The target was a selenoprotein W-related protein from Alicyclobacillus.

Target sequence: MADGVSLRIEYCTSCGFLSVAMRVAEELLNRYRSGIAKLVFVPHFGDGSFDVYLDDECIFSKHEQGRFPERMEICEILEPYIRLI

Starting binder: GDDDDDDYYEYLRNFFMTVAYQMAYEIANDDDSEKYEKFREAATKLFEEALEAYRKGTLDLEEFEKEAEKLAEEYNNEDLETFVRVFLRLLE

The starting design was a 92-residue minibinder that met the target with two helices. On helix 1, binder Y11, F15, T18 and V19 lay along the target's strand from K38 to P43, while binder Q22, Y25 and E26 reached target T13, S14, L18 and F45. On helix 4, binder D79, T82, F83, R85, V86, R89 and L90 followed the target's helix from S19 to N30 and the loop at R33. All structures, and all judgments of whether binding rose, fell or held, were computed rather than measured.

## Variant 1

Y8->F, Q22->W and V86->T together came out far worse than the starting design in predicted binding. No reliable pose emerged. Binder Y8 had only grazed the target, but Q22 had hydrogen-bonded to target T13, and V86 had rested on target A25, E26 and L29. Tryptophan may have crowded the first site, or threonine's hydroxyl may have suited the second poorly.

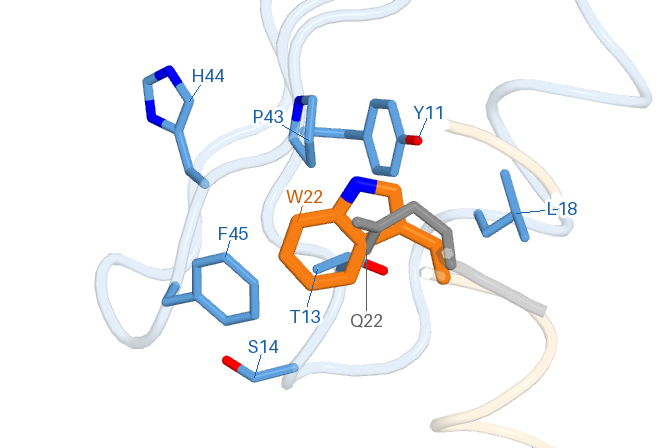
Binder Q22->W, overlaid on the earlier pose near target Y11, T13 and P43, with the old side chain gray, the new one orange and target residues blue. In every panel, a dashed line is a polar contact in that particular model; some don't hold up in repeat predictions, and the text doesn't count them.

## Variant 2

Y8->V with R89->V seemed to leave predicted affinity much lower. The model could not place this binder with confidence. On helix 4, R89 had lain against target L29 and hydrogen-bonded to N30. Valine has neither that reach nor a polar tip, which may explain the loss, though the substitution at position 8 could have contributed.

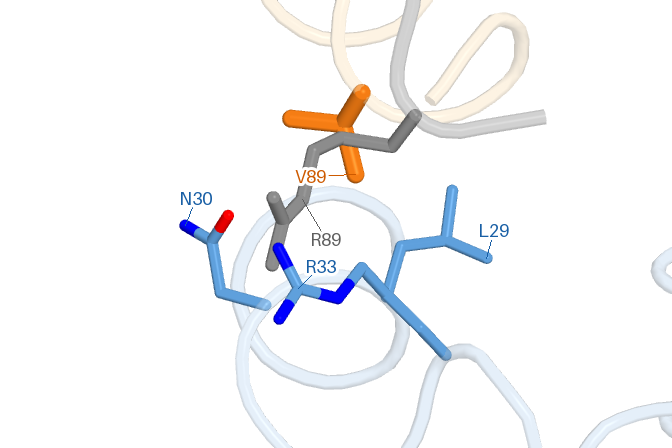
Binder R89->V beside target L29, N30 and R33.

## Variant 3

Combining T82->F, R89->T and L90->W brought a large predicted loss of affinity. The binding arrangement became uncertain. Binder T82 had touched target M22 and E26, while R89 and L90 had shared target L29. Adding bulky rings and shortening the arginine could each have spoiled the fit of helix 4.

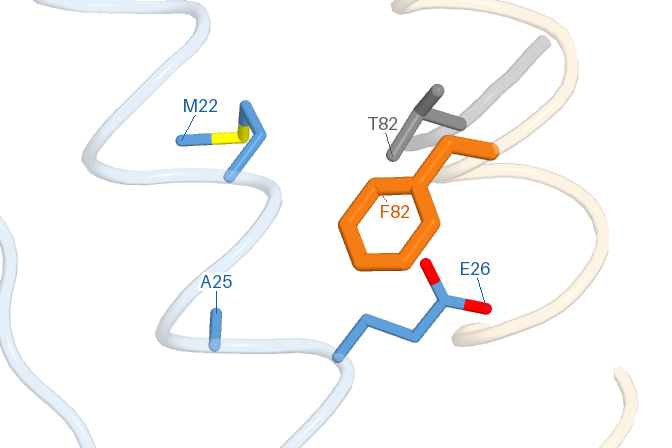
Binder T82->F beside target M22, A25 and E26.

## Variant 4

Y11->V, Y21->D and T82->N made the binder neither tighter nor looser in the prediction, and were not kept. The pose shifted, however. Binder Y11 had covered target K38, L39 and V40 and hydrogen-bonded to the L39 backbone, whereas the smaller valine met target L29 and I36. N82 lost threonine's contacts, and position 21 had no steady partner before or after.

Binder T18, V19 and D79 also lost contacts, while F15 gained target M22 and A25 and Y8 gained target R33. The new packing apparently offset the old.

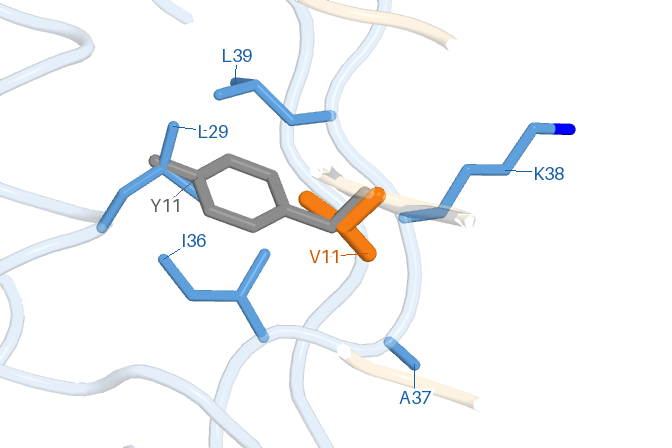
Binder Y11->V near target L29, I36 and L39, with the old binder overlaid on the new pose.

## Variant 5

Against the starting design, V19->I came out equivalent in predicted binding and was left behind. Both branched, nonpolar side chains leaned on target F41, and the extra carbon found no new partner.

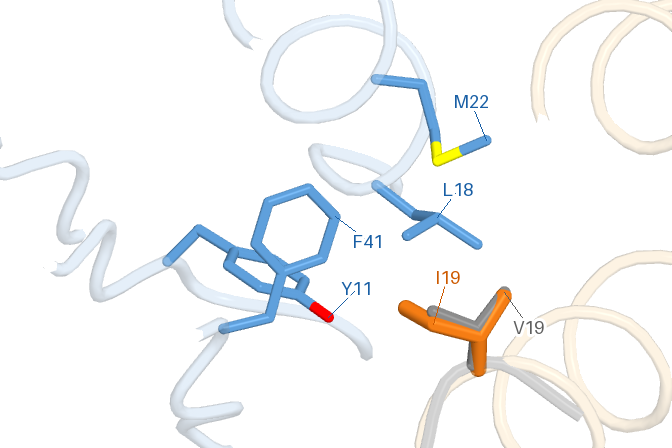
Binder V19->I among target Y11, L18, M22 and F41.

## Variant 6

F15->Q appeared to raise predicted affinity, and this variant became the best design so far. The phenylalanine had pressed against target F41. Glutamine instead lay on target V40 and hydrogen-bonded to the F41 backbone. An amide can satisfy an exposed backbone group on a strand, as a phenyl ring cannot, and this probably underlay the gain. Elsewhere, binder V19 picked up target M22, and Q22 lost its bond to target T13.

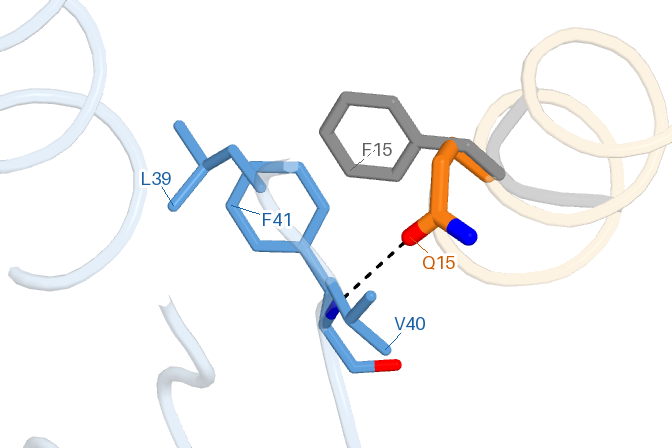
Binder F15->Q along target L39, V40 and F41.

## Variant 7

Q15->I gave a steep drop in predicted affinity. Isoleucine touched target F41 but could not form the backbone hydrogen bond. Binder V19 also lost target M22 and F41, although Q22 regained its bond to target T13. With both nonpolar residues faring worse than glutamine, position 15 seemed to need that polar link.

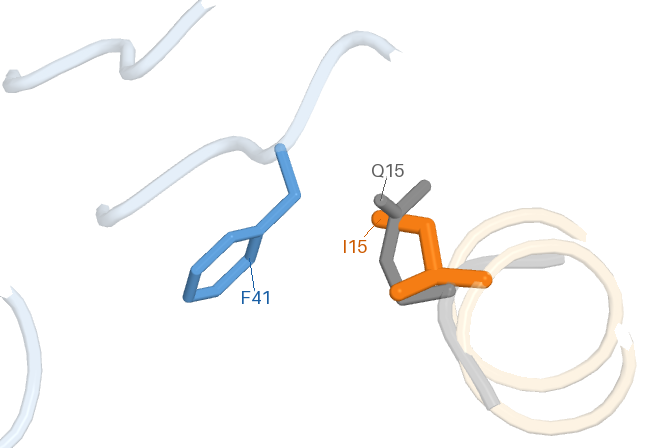
Binder Q15->I beside target F41, with the old binder overlaid on the new pose.

## Variant 8

Q22->V, T82->N and R89->Y were predicted to make a much looser binder than the best design so far. No dependable pose was found. Valine could not reproduce the hydrogen bond that binder Q22 now made to target Y11, and tyrosine put a rigid ring where R89 had bonded to the backbone of target L29. T82->N had been tolerated in variant 4, so the other two were the likelier causes.

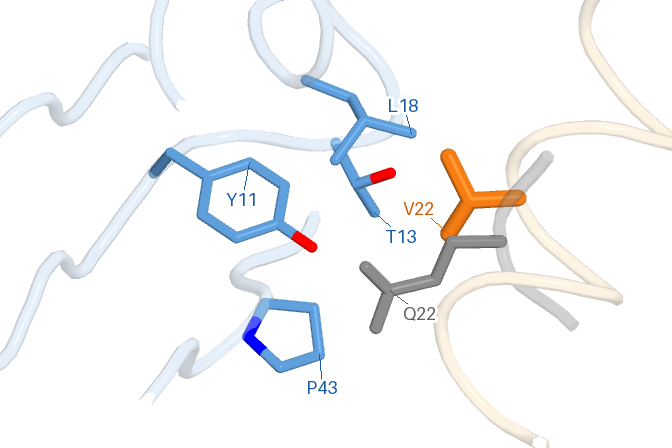
Binder Q22->V among target Y11, T13, L18 and P43.

## Variant 9

D79->L with T82->R came out level with the best design so far in predicted binding, and the pair was not carried forward. Leucine extended position 79 from target S19 to the nonpolar L18 and M22. Arginine kept threonine's partners, added target R23 and formed a salt bridge with target E26. The chemistry looked suitable, and the contacts did not explain the lack of gain.

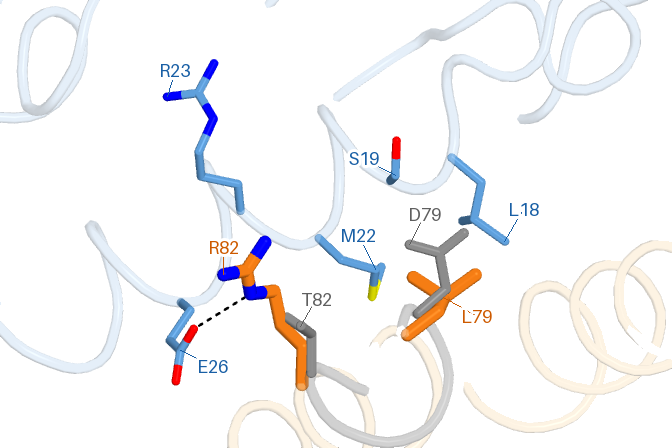
Binder T82->R and D79->L along target L18, S19, M22, R23 and E26.

## Variant 10

Q22->S, Y25->I and D79->L together seemed to lift predicted affinity, and all three were kept. Serine hydrogen-bonded to both target Y11 and T13 and sat against target L18. Binder Y25 had no steady contact by this stage, but isoleucine met target F45, as binder Y21 now did too. L79 again added target L18, while binder E26 lost it and T82 lost target E26.

A small polar residue flanked by nonpolar packing plausibly suited this region, although no single substitution could take the credit.

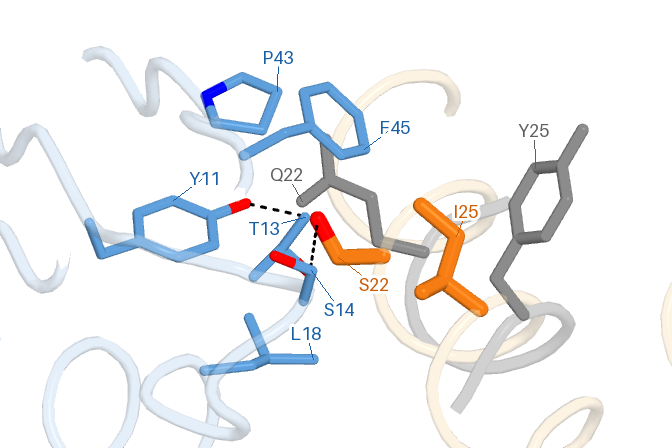
Binder Q22->S and Y25->I near target Y11, T13, L18 and F45.

## Variant 11

The variant with Q15->N, S22->F and V86->F suffered a large predicted affinity loss. Its placement on the target was unresolved. Asparagine may have been too short to reach the target F41 backbone. One phenylalanine removed the hydroxyl that bonded to target Y11 and T13, and the other added bulk against target A25 and E26. Any of these could have disrupted the fit.

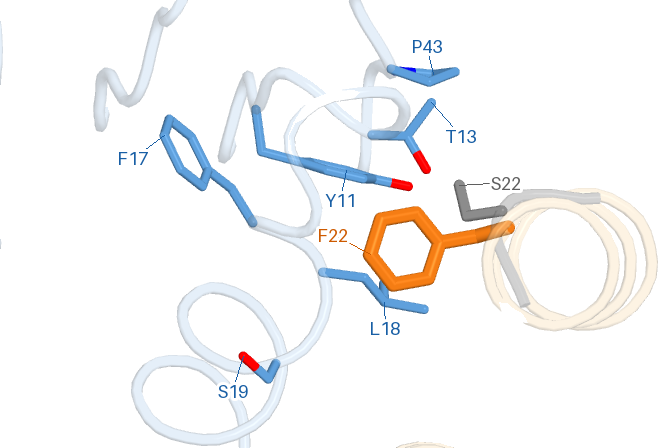
Binder S22->F, overlaid on the earlier pose, near target Y11, T13 and L18.

## Variant 12

Y8->K left the modelled binder neither tighter nor looser, so the tyrosine stayed. In the best design so far, binder Y8 had hydrogen-bonded to target R33, whereas lysine found no lasting partner. That bond at the edge of the interface apparently mattered little.

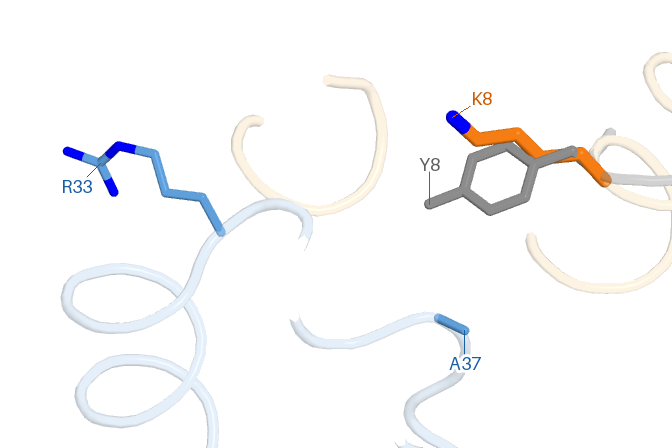
Binder Y8->K near target R33 and A37.

## Variant 13

Y21->D, T82->R and E92->N came out ahead in predicted binding and formed the new best design so far. Binder T82 had touched only target M22, and arginine added target R23 and a salt bridge to target E26. L79 gained target M22 as well. D21 gave up the contact with target F45, S22 lost its bond to target T13, and position 92 still only brushed target R33.

The salt bridge was a tempting explanation, but it had brought no net gain in variant 9. Any benefit may have depended on the accompanying substitutions.

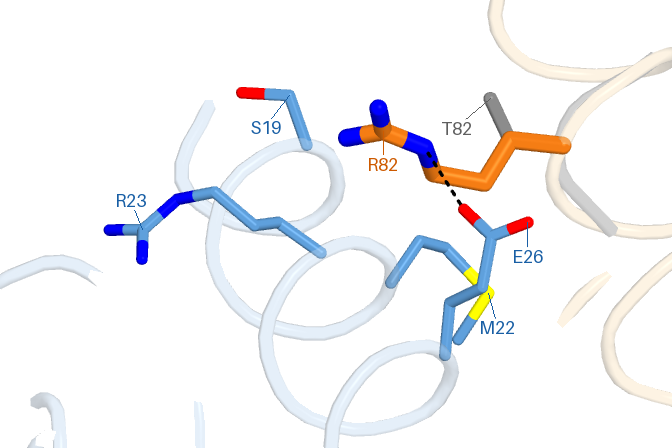
Binder T82->R beside target S19, M22, R23 and E26.

## Variant 14

V19->E, M23->I and E26->K appeared to leave predicted affinity far lower. The model gave no trustworthy pose. Binder V19 had nestled among target L18, M22 and F41, a nonpolar patch where a carboxylate would probably be costly to bury. Binder M23 and E26 had both touched target L18, with E26 also bonding to its backbone, so their replacement may have added to the damage.

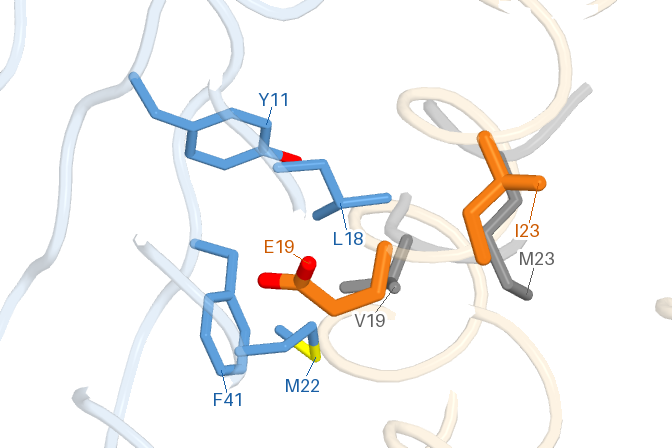
Binder V19->E and M23->I, overlaid on the earlier pose, near target L18, M22 and F41.

## Variant 15

M17->E with S33->P produced a predicted affinity gain, and both were kept. Neither position, on helices 1 and 2 respectively, made steady contact with the target before or after. Binder V19, E26 and L79 even lost interactions, so the contacts did not account for the result. An effect on the binder's own fold was possible.

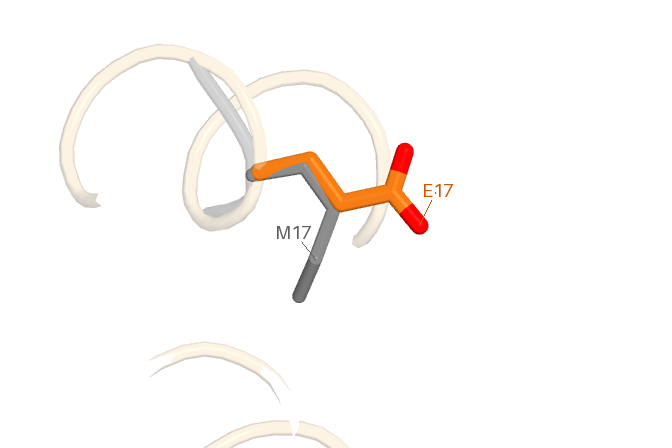
Binder M17->E, with no target residue close enough to be drawn.

## Variant 16

T18->I, D31->G and Y54->L were predicted to make the binder much looser than the best design so far. Isoleucine kept threonine's contacts with target F41 and P43, and binder S22 regained its bond to target T13. Positions 31, in a loop, and 54, on helix 2, had no steady target partners. The interface offered no clear explanation, though a more flexible loop or the loss of an aromatic ring might have unsettled the binder itself.

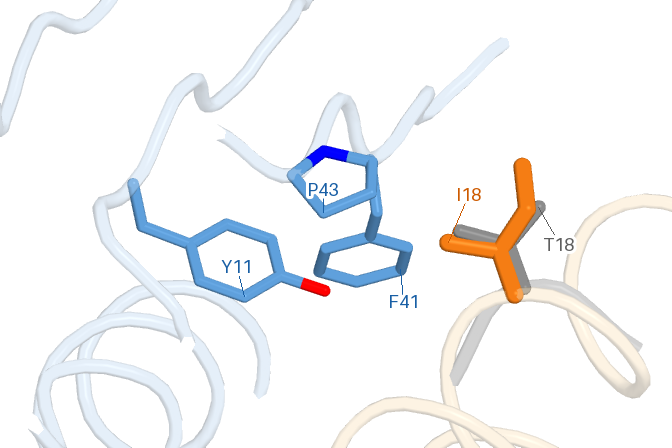
Binder T18->I near target Y11, F41 and P43.

## The design and its target

The best design overall was variant 15, with a confidently modelled interface and far better predicted binding than the start. It carried F15->Q, M17->E, Y21->D, Q22->S, Y25->I, S33->P, D79->L, T82->R and E92->N.

Final binder: GDDDDDDYYEYLRNQFETVADSMAIEIANDDDPEKYEKFREAATKLFEEALEAYRKGTLDLEEFEKEAEKLAEEYNNELLERFVRVFLRLLN

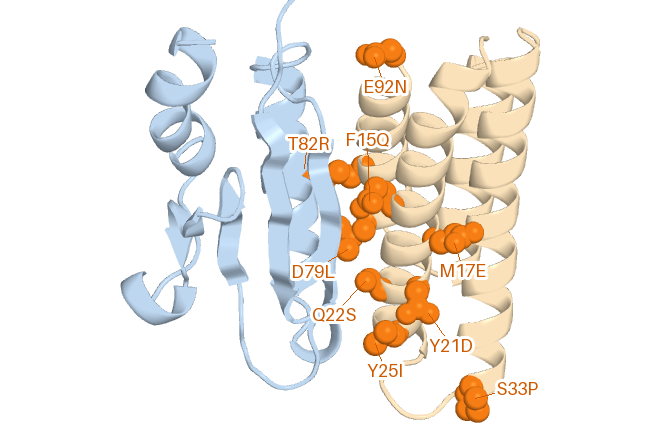
The final complex, with the target pale blue, the binder pale orange and side chains that differ from the start shown as orange spheres.

On helix 1, the predictions favored polar anchors set among nonpolar contacts. The clearest preference was for glutamine at position 15, bonding to the target F41 backbone. Serine at 22 bonded to target Y11, and binder V19, M23 and I25 covered target M22, F41, L18 and F45. Isoleucine served equally well at 19. Binder Y11 and T18 lay along the target strand, although a variant lacking Y11 held its predicted affinity in a shifted pose.

On helix 4, the favored design set nonpolar L79, F83, V86 and L90 along target L18, M22, A25 and L29. Binder R82 and R85 paired with target E26, and R89 reached target N30 despite lying near the like charge of target R33.

The predictions argued most directly against a nonpolar residue at binder position 15. They also disfavored aromatic residues or valine at 22, a charge at 19, and replacing V86 or R89, though those warnings came only from combined substitutions. Positions away from the target deserved care too, since changes there accompanied both a predicted gain and a large predicted loss.